User: What is the target, and where does the binder sit?

Reply: The target is dUTP diphosphatase, which hydrolyzes dUTP to dUMP. The site is largely hydrophobic strand surface bordered by loops, some of them charged.

User: Here is the target: MKLYIKPLSDIARQYYADHGHFHAGDAGLDLFVLEDQTFEAGETRALHLGIQCEPEDGRAYLLMPRSSISRTPLRMANSIGLIDGGYRGEIIAVCDNIKGAPYTVHQGDRLFQLVGLDGSSIEYELRDELSATTRGGGGFGSTGLPGTPRGSAQSQGR

And the starting 67-residue minibinder: GREENIKLLTNFLAKKFDMDKKEARRVVEIYFDKLEKEGGQISILKGNYDDKEEVKKYFRKILKENQ

The predicted pose of the binder on its target:
Amino acid sequence: MKLYIKPLSDIARQYYADHGHFHAGDAGLDLFVLEDQTFEAGETRALHLGIQCEPEDGRAYLLMPRSSISRTPLRMANSIGLIDGGYRGEIIAVCDNIKGAPYTVHQGDRLFQLVGLDGSSIEYELRDELSATTRGGGGFGSTGLPGTPRGSAQSQGR
Amino acid sequence: GREENIKLLTNFLAKKFDMDKKEARRVVEIYFDKLEKEGGQISILKGNYDDKEEVKKYFRKILKENQ
Repeated sequence: MKLYIKPLSDIARQYYADHGHFHAGDAGLDLFVLEDQTFEAGETRALHLGIQCEPEDGRAYLLMPRSSISRTPLRMANSIGLIDGGYRGEIIAVCDNIKGAPYTVHQGDRLFQLVGLDGSSIEYELRDELSATTRGGGGFGSTGLPGTPRGSAQSQGR
Repeated sequence: GREENIKLLTNFLAKKFDMDKKEARRVVEIYFDKLEKEGGQISILKGNYDDKEEVKKYFRKILKENQ
């Protein structure tokens, strides 16, 4: 599947600018930690991953941990996230620190991935803007107005 | 559409966690119903992602709660 990605900062844009991070054979699209963040012992907290996404075909997709997370005391509180094809909010990973000491994730760490519903790899392309949804004034929810197709040519007029 | 999404995720979960496909489909339908109602990003699994038996136990709990 193909995603359009809007980076929410210059740092995010820099990390996602190089298509080399999307090597053939990877099951998912690796996501980056964009700033150092400390989890206190036993803390559950949202990691903001600094991107918004639009699937080209409007299909739902998954947020999953990478195997690298097993070397950390962090675990995703939501081990698999299901993301609606119309979701335009920031991608967020909620994590627990399961150890008895503080732990800092660092900028550039790759602990999470996006995966297609069939487990297939994701290609992506950076965008300055994503298609808005018309439900509730834009950027939230997956449904358009009655008679407006989602993720099709009719959404181009928004 | 919804049916294609359900089939894809059903096959993924069944293969990844050694689940019965009928059980996997029922779980997936519950989550797509929730996603259509709420939108956004929802959790479809909590706890130890690497332990297939704990994952299956979790999904069976979801089925029981949504009879």

How should I read the comparisons?

Reply: All structures and binding effects are computed estimates, with no experimental test behind them. The binder meets the target with two helices and a strand. Each round makes replacements in the reference, the leading design at that point, and is judged against it.

User: What does L35A/Y49H do?

Reply: Predicted affinity falls. In the reference, binder Leu35 on the second helix rests against target Leu82 and Asp84, while loop residue Tyr49 covers target Met64, Pro65, Ser79 and Ile80. Both replacements offer less hydrophobic surface, a possible cause, but the variant cannot be placed reliably.

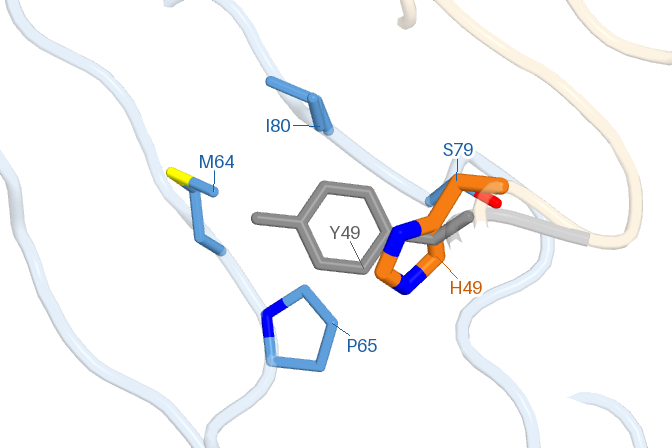
Y49H near target Met64, Pro65, Ser79 and Ile80, with the old side chain gray, the new orange and target residues blue. These views use one predicted model apiece and draw its polar contacts as dashes; only those that persist from model to model count as bonds in the text.

User: And F17K/Y31K?

Reply: This is a far poorer predicted binder. Binder Phe17, on the first helix, lies against target Ile80, and Tyr31, on the second, grazes target Leu82. Charged lysines probably suit those nonpolar neighbors badly, though their contacts are uncertain.

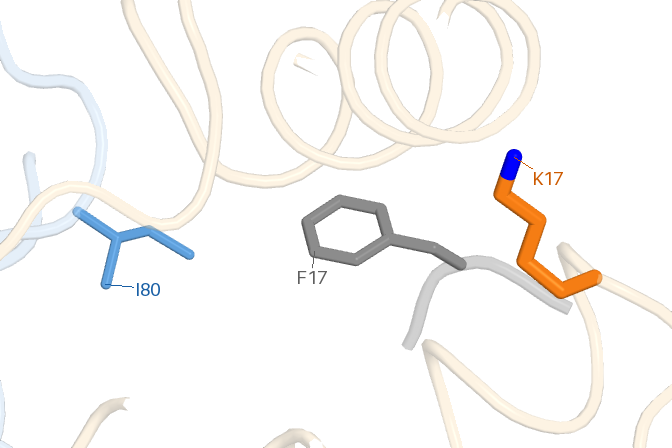
F17K beside target Ile80, overlaid on the reference pose.

User: What about Q41M/K46M?

Reply: Predicted affinity rises, making this the reference. On the binder strand, Gln41 touches target Ile83 and hydrogen-bonds to the target's Ile92 backbone; Met41 trades that bond for packing with target Leu63, Ile83 and Tyr87. Binder Lys46 only skims the target, whereas Met46 contacts target Ile80 and forms a backbone hydrogen bond with target Asn78. Added hydrophobic contact may outweigh the binder's lost contacts with target Ser79.

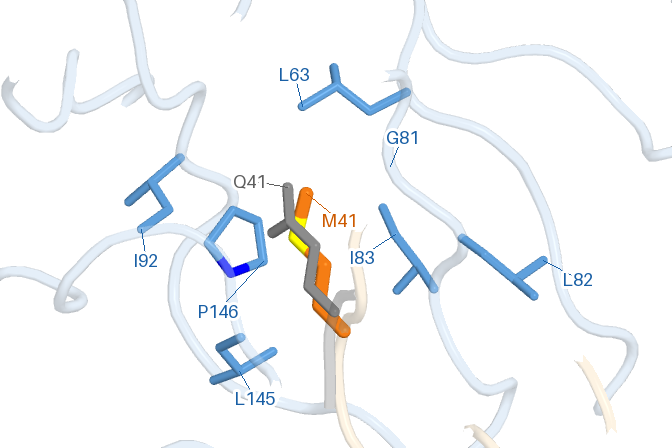
Q41M among target Leu63, Ile83 and Ile92.

User: How does E38S/I44W fare?

Reply: It is predicted to be strongly deleterious. Binder Trp44 keeps the strand isoleucine's backbone bond to target Ile80 and its contact with target Ile80 and Leu82, but the binder moves, perhaps to accommodate the bulky ring. Binder Ser38 gains a backbone hydrogen bond to target Arg135, where Glu38 has no lasting partner.

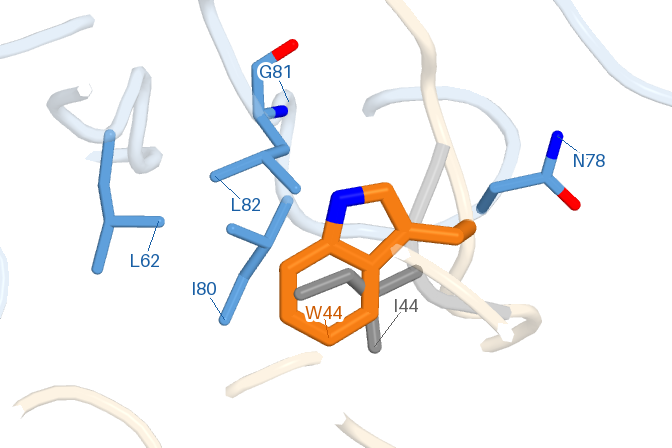
I44W by target Ile80 and Leu82.

User: And E38Q/L45T?

Reply: The pair is predicted to be neutral, so the reference stands. Binder residue 38, on the second helix, stays free of the target. Strand residue Leu45 leans on target Asn78, while Thr45 just brushes target Asn78 and Ser79. Although the binder repositions, leucine seems dispensable here.

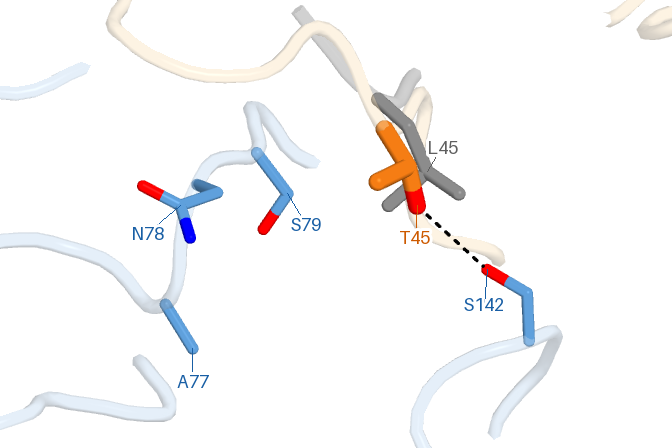
L45T near target Asn78 and Ser79.

User: What happens with L8F/L35I?

Reply: Predicted affinity falls sharply. On the binder's first helix, Leu8 meets target Arg59, Leu117 and Asp118; Phe8 loses the arginine. Binder Ile35 keeps leucine's partners, but the binder shifts and its Phe12 leaves target Asp118 and Gly119. Altered shape, rather than hydrophobicity, is the likely problem.

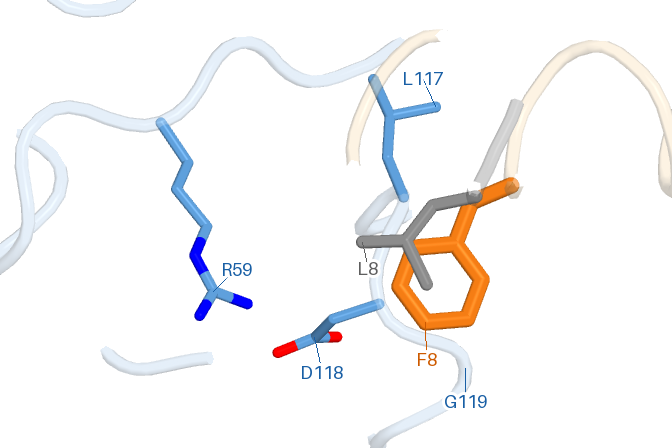
L8F beside target Arg59, Leu117 and Asp118.

User: What about N5D/L45H?

Reply: This is a better predicted binder and becomes the reference. Binder Asp5 retains asparagine's contact with target Leu117 and adds a salt bridge to target Arg59. Binder His45 rests on target Asn78, as leucine does. The new charge pair is a plausible explanation, although it is not tested alone.

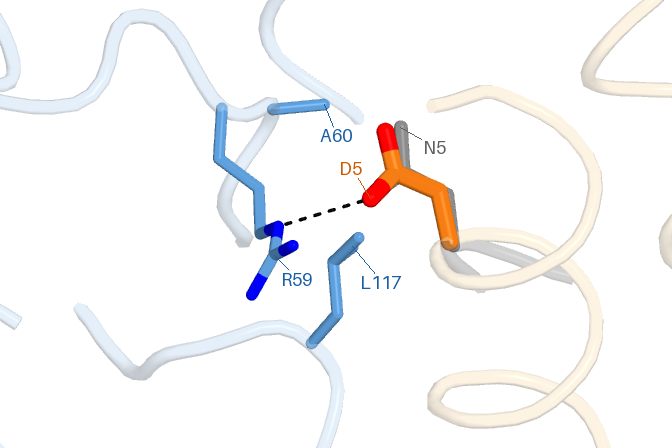
N5D with target Arg59 and Leu117.

User: And E38K/I44A?

Reply: Predicted affinity drops steeply. Binder Ala44 makes backbone hydrogen bonds with target Asn78, Ser79 and Ile80, but loses isoleucine's side-chain contact with target Ile80 and Leu82. Binder Lys38 gives up only faint contacts, including target Arg135. Backbone bonding apparently cannot replace the missing hydrophobic bulk.

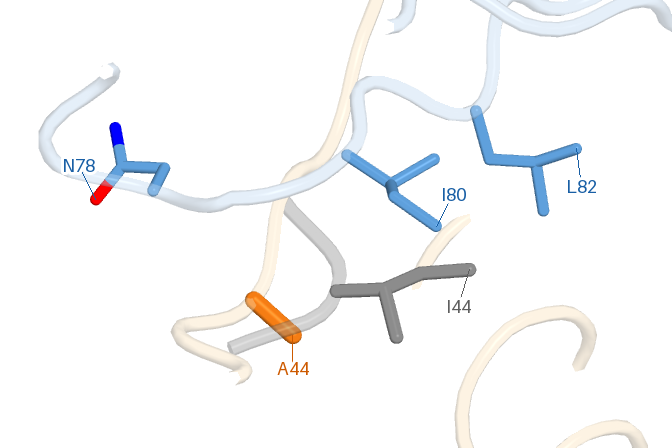
I44A near target Asn78, Ile80 and Leu82.

User: How does Y31H/S43P compare?

Reply: It is predicted to be beneficial, and both replacements join the reference. Binder His31 grazes target Leu82 just as tyrosine does. On the binder strand, Ser43 brushes target Asn78 and Ile80, and Pro43 only the latter. These contacts do not explain the gain; proline might stiffen the strand.

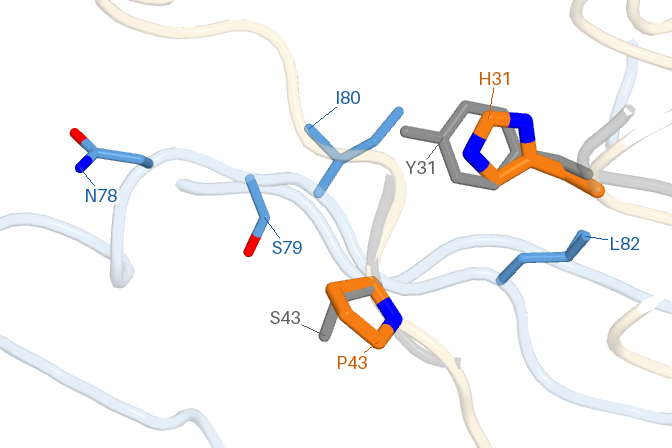
Y31H and S43P with target Asn78, Ile80 and Leu82.

User: What does L9Y/I44V do?

Reply: It gives a much poorer predicted binder. Binder Tyr9, on the first helix, keeps leucine's contacts with target Leu62 and Leu117 and adds target Leu82. Binder Val44 retains isoleucine's partners. The contacts show no obvious defect, though tyrosine may crowd the patch or valine underfill it.

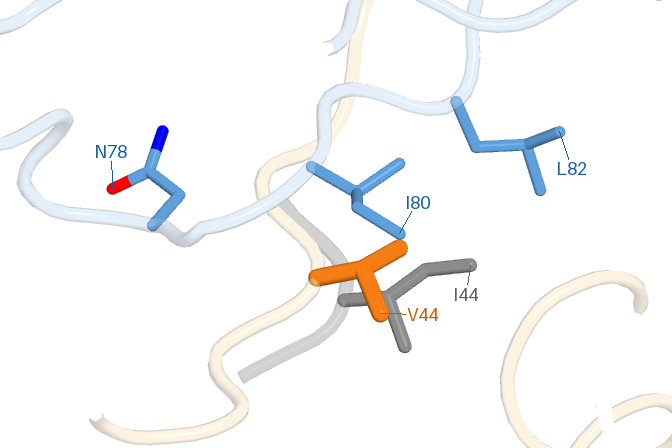
I44V by target Ile80 and Leu82.

User: And K37T/E38H?

Reply: Predicted affinity falls markedly, though neither of these second-helix positions holds on to the target before or after. Elsewhere, binder Asp5 gains a hydrogen bond, while binder Leu8, Phe12 and Phe32 lose target Asp118, Met64 and Leu117, respectively. The effect looks indirect, and its cause is unclear.

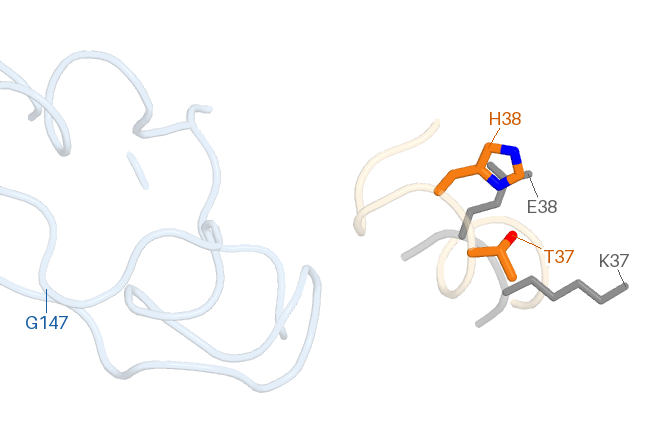
K37T and E38H with target Gly147.

User: What about H45Y/G47P?

Reply: The pair is predicted to be deleterious. Binder Tyr45, like histidine, skims target Asn78 and Ser79, now also Ala77, and loop residue 47 stays unengaged. Binder Tyr49 gains target Pro65, but binder Ile44 loses its packing against target Ile80. Proline may constrain the loop unfavorably.

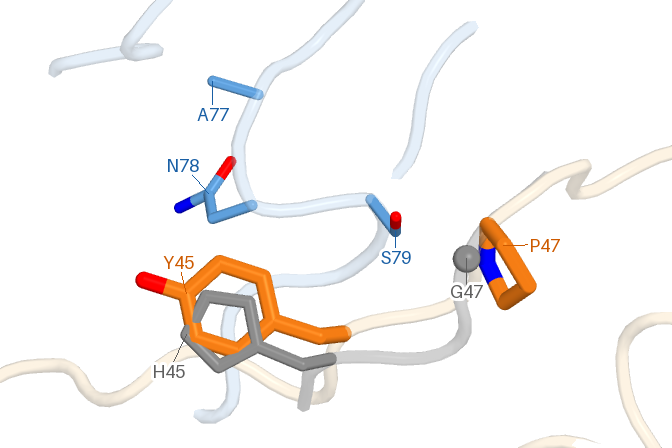
H45Y and G47P near target Ala77, Asn78 and Ser79.

User: How about L9K/F32M?

Reply: Predicted affinity plunges, and no dependable binding arrangement emerges. In the reference, binder Leu9 contacts target Leu62 and Leu117, and second-helix Phe32 covers target Ala60, Leu82 and Leu117. Burying a charge among these leucines is probably costly, and losing the aromatic ring may add to that.

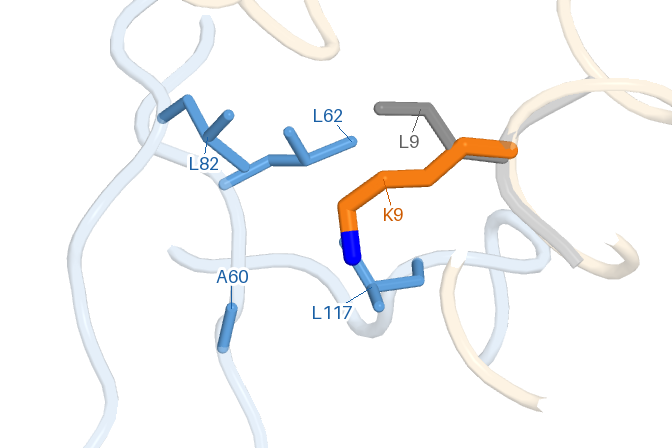
L9K near target Leu62, Leu82 and Leu117, overlaid on the reference pose.

User: And M46K/Y49F?

Reply: Predicted affinity rises, giving a new reference. In the binder loop, the restored Lys46 exchanges methionine's contact with target Ile80 for target Ala77 and a salt bridge to target Asp96. Binder Phe49 keeps tyrosine's contacts with target Met64 and Ile80 and adds target Pro65 and Ser79. Binder Phe17 also regains target Ile80, and His45 hydrogen-bonds to target Ser79. Charge pairing and a snugger ring may both contribute.

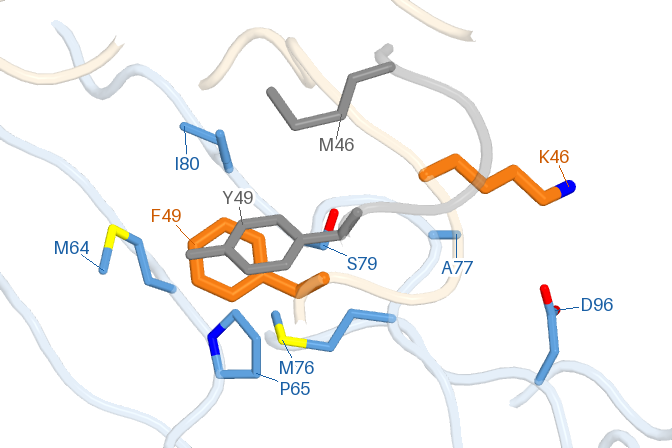
M46K and Y49F with target Met64, Pro65, Ala77, Ile80 and Asp96.

User: What does L8N/K46I do?

Reply: It is predicted to be highly deleterious. Binder Asn8 still meets target Leu117 and Asp118, but is more polar than leucine. Binder Ile46 turns to target Ser79 and Ile80, forfeiting the salt bridge, while binder Phe17 and Phe32 also lose contacts. New hydrogen bonds from binder His45 and Gly47 apparently cannot compensate.

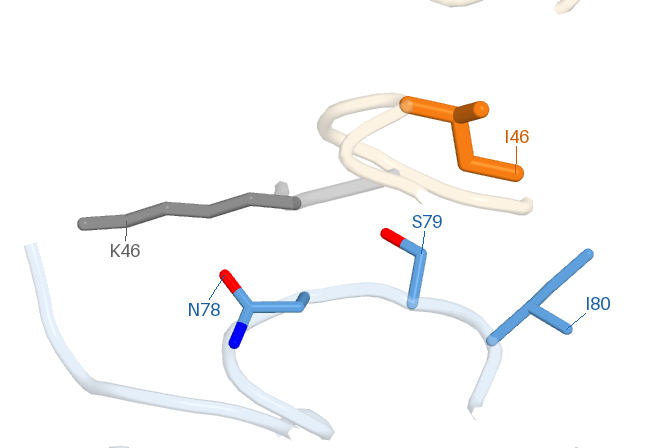
K46I near target Ser79 and Ile80, with the reference binder overlaid on the new pose.

User: And L8E/E38L?

Reply: This is a far poorer predicted binder. Binder Glu8 forms a salt bridge with target Arg59, but loses leucine's contact with target Leu117 and sits near the like-charged target Asp118. Binder residue 38 remains unengaged, and the bridge from binder Lys46 to target Asp96 disappears. Repulsion and lost packing probably outweigh the new attraction.

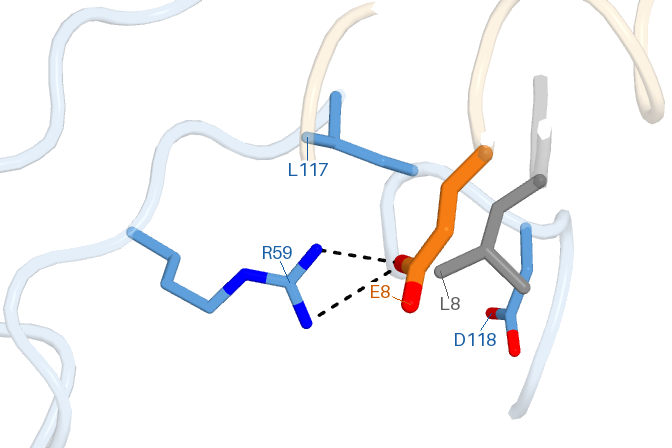
L8E with target Arg59, Leu117 and Asp118.

User: What about D5N/F49Y?

Reply: Predicted affinity falls substantially with these two reversions. Binder Asn5 keeps target Leu117 but loses the salt bridge to target Arg59. Binder Tyr49 hydrogen-bonds to the target's Pro65 backbone yet leaves target Ser79 and Ile80. Hydrogen bonds from binder Gly47 to target Met76 and binder Asp50 to target Ser70 also vanish. This fits the earlier gains without separating the two positions.

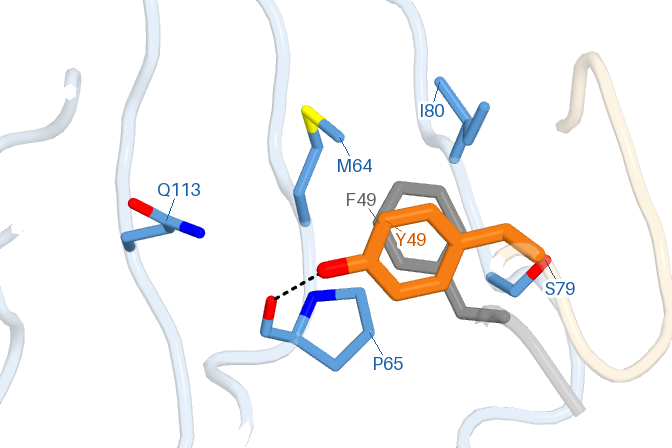
F49Y near target Met64, Pro65, Ser79 and Ile80.

User: And F12R/K46T?

Reply: The pair is predicted to be strongly deleterious. Binder Phe12, on the first helix, lies against target Leu62, Met64, Asp118 and Gly119, whereas Arg12 only skims this patch. Binder Thr46 keeps target Ala77 but loses the bridge to target Asp96. Either loss could be responsible.

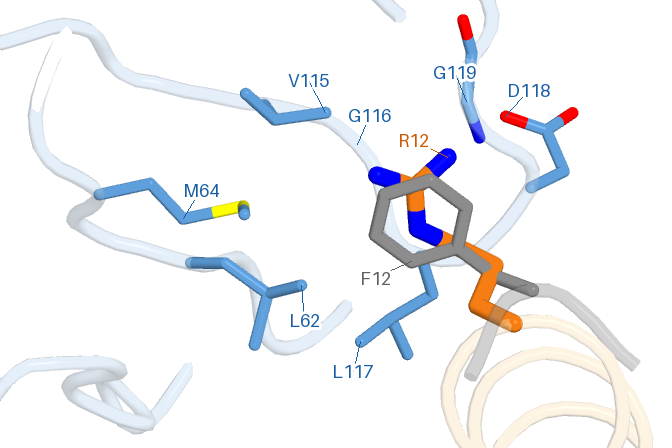
F12R near target Leu62, Met64, Asp118 and Gly119.

User: Which design leads overall?

Reply: The reference reached with M46K/Y49F, a far better predicted binder than the start, with a confidently modeled interface. Its net replacements are N5D/Y31H/Q41M/S43P/L45H/Y49F.

Its sequence is: GREEDIKLLTNFLAKKFDMDKKEARRVVEIHFDKLEKEGGMIPIHKGNFDDKEEVKKYFRKILKENQ

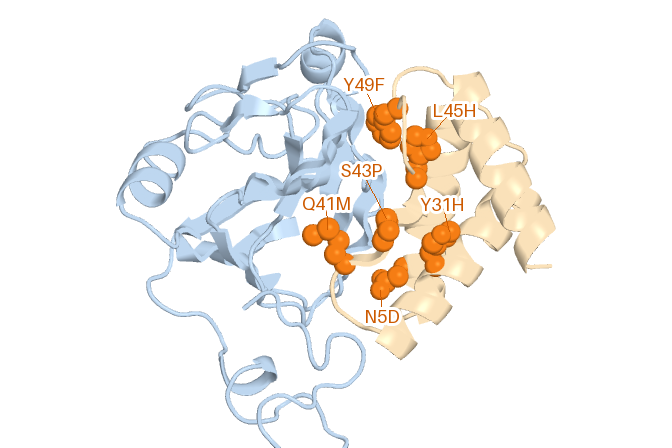
The final complex, with the target pale blue, the binder pale orange and side chains differing from the start as orange spheres.

User: What does this target want from a binder?

Reply: The predictions favor a closely fitted hydrophobic center, though paired replacements leave individual contributions uncertain. Binder Leu8, Leu9, Phe12, Phe32 and Leu35 cover the surface around target Leu62, Met64, Leu82 and Leu117, while binder Phe17, Ile44 and Phe49 gather around target Ile80. The binder strand pairs its backbone with target Ser79, Ile80 and Leu82, and carries a flexible, nonpolar Met41 near target Leu63 and Ile83.

At the edges, the predictions favor complementary charges: binder Asp5 for target Arg59, and binder Lys46 for target Asp96. Binder position 45 accepts several side chains, and His31 and Pro43 are favored together.

They argue against charges at binder positions 8, 9, 12 and 17, and against resizing Leu8, Leu9 or Ile44. Even the outlying binder residues 37 and 38 call for caution, since changing them together lowers predicted affinity sharply.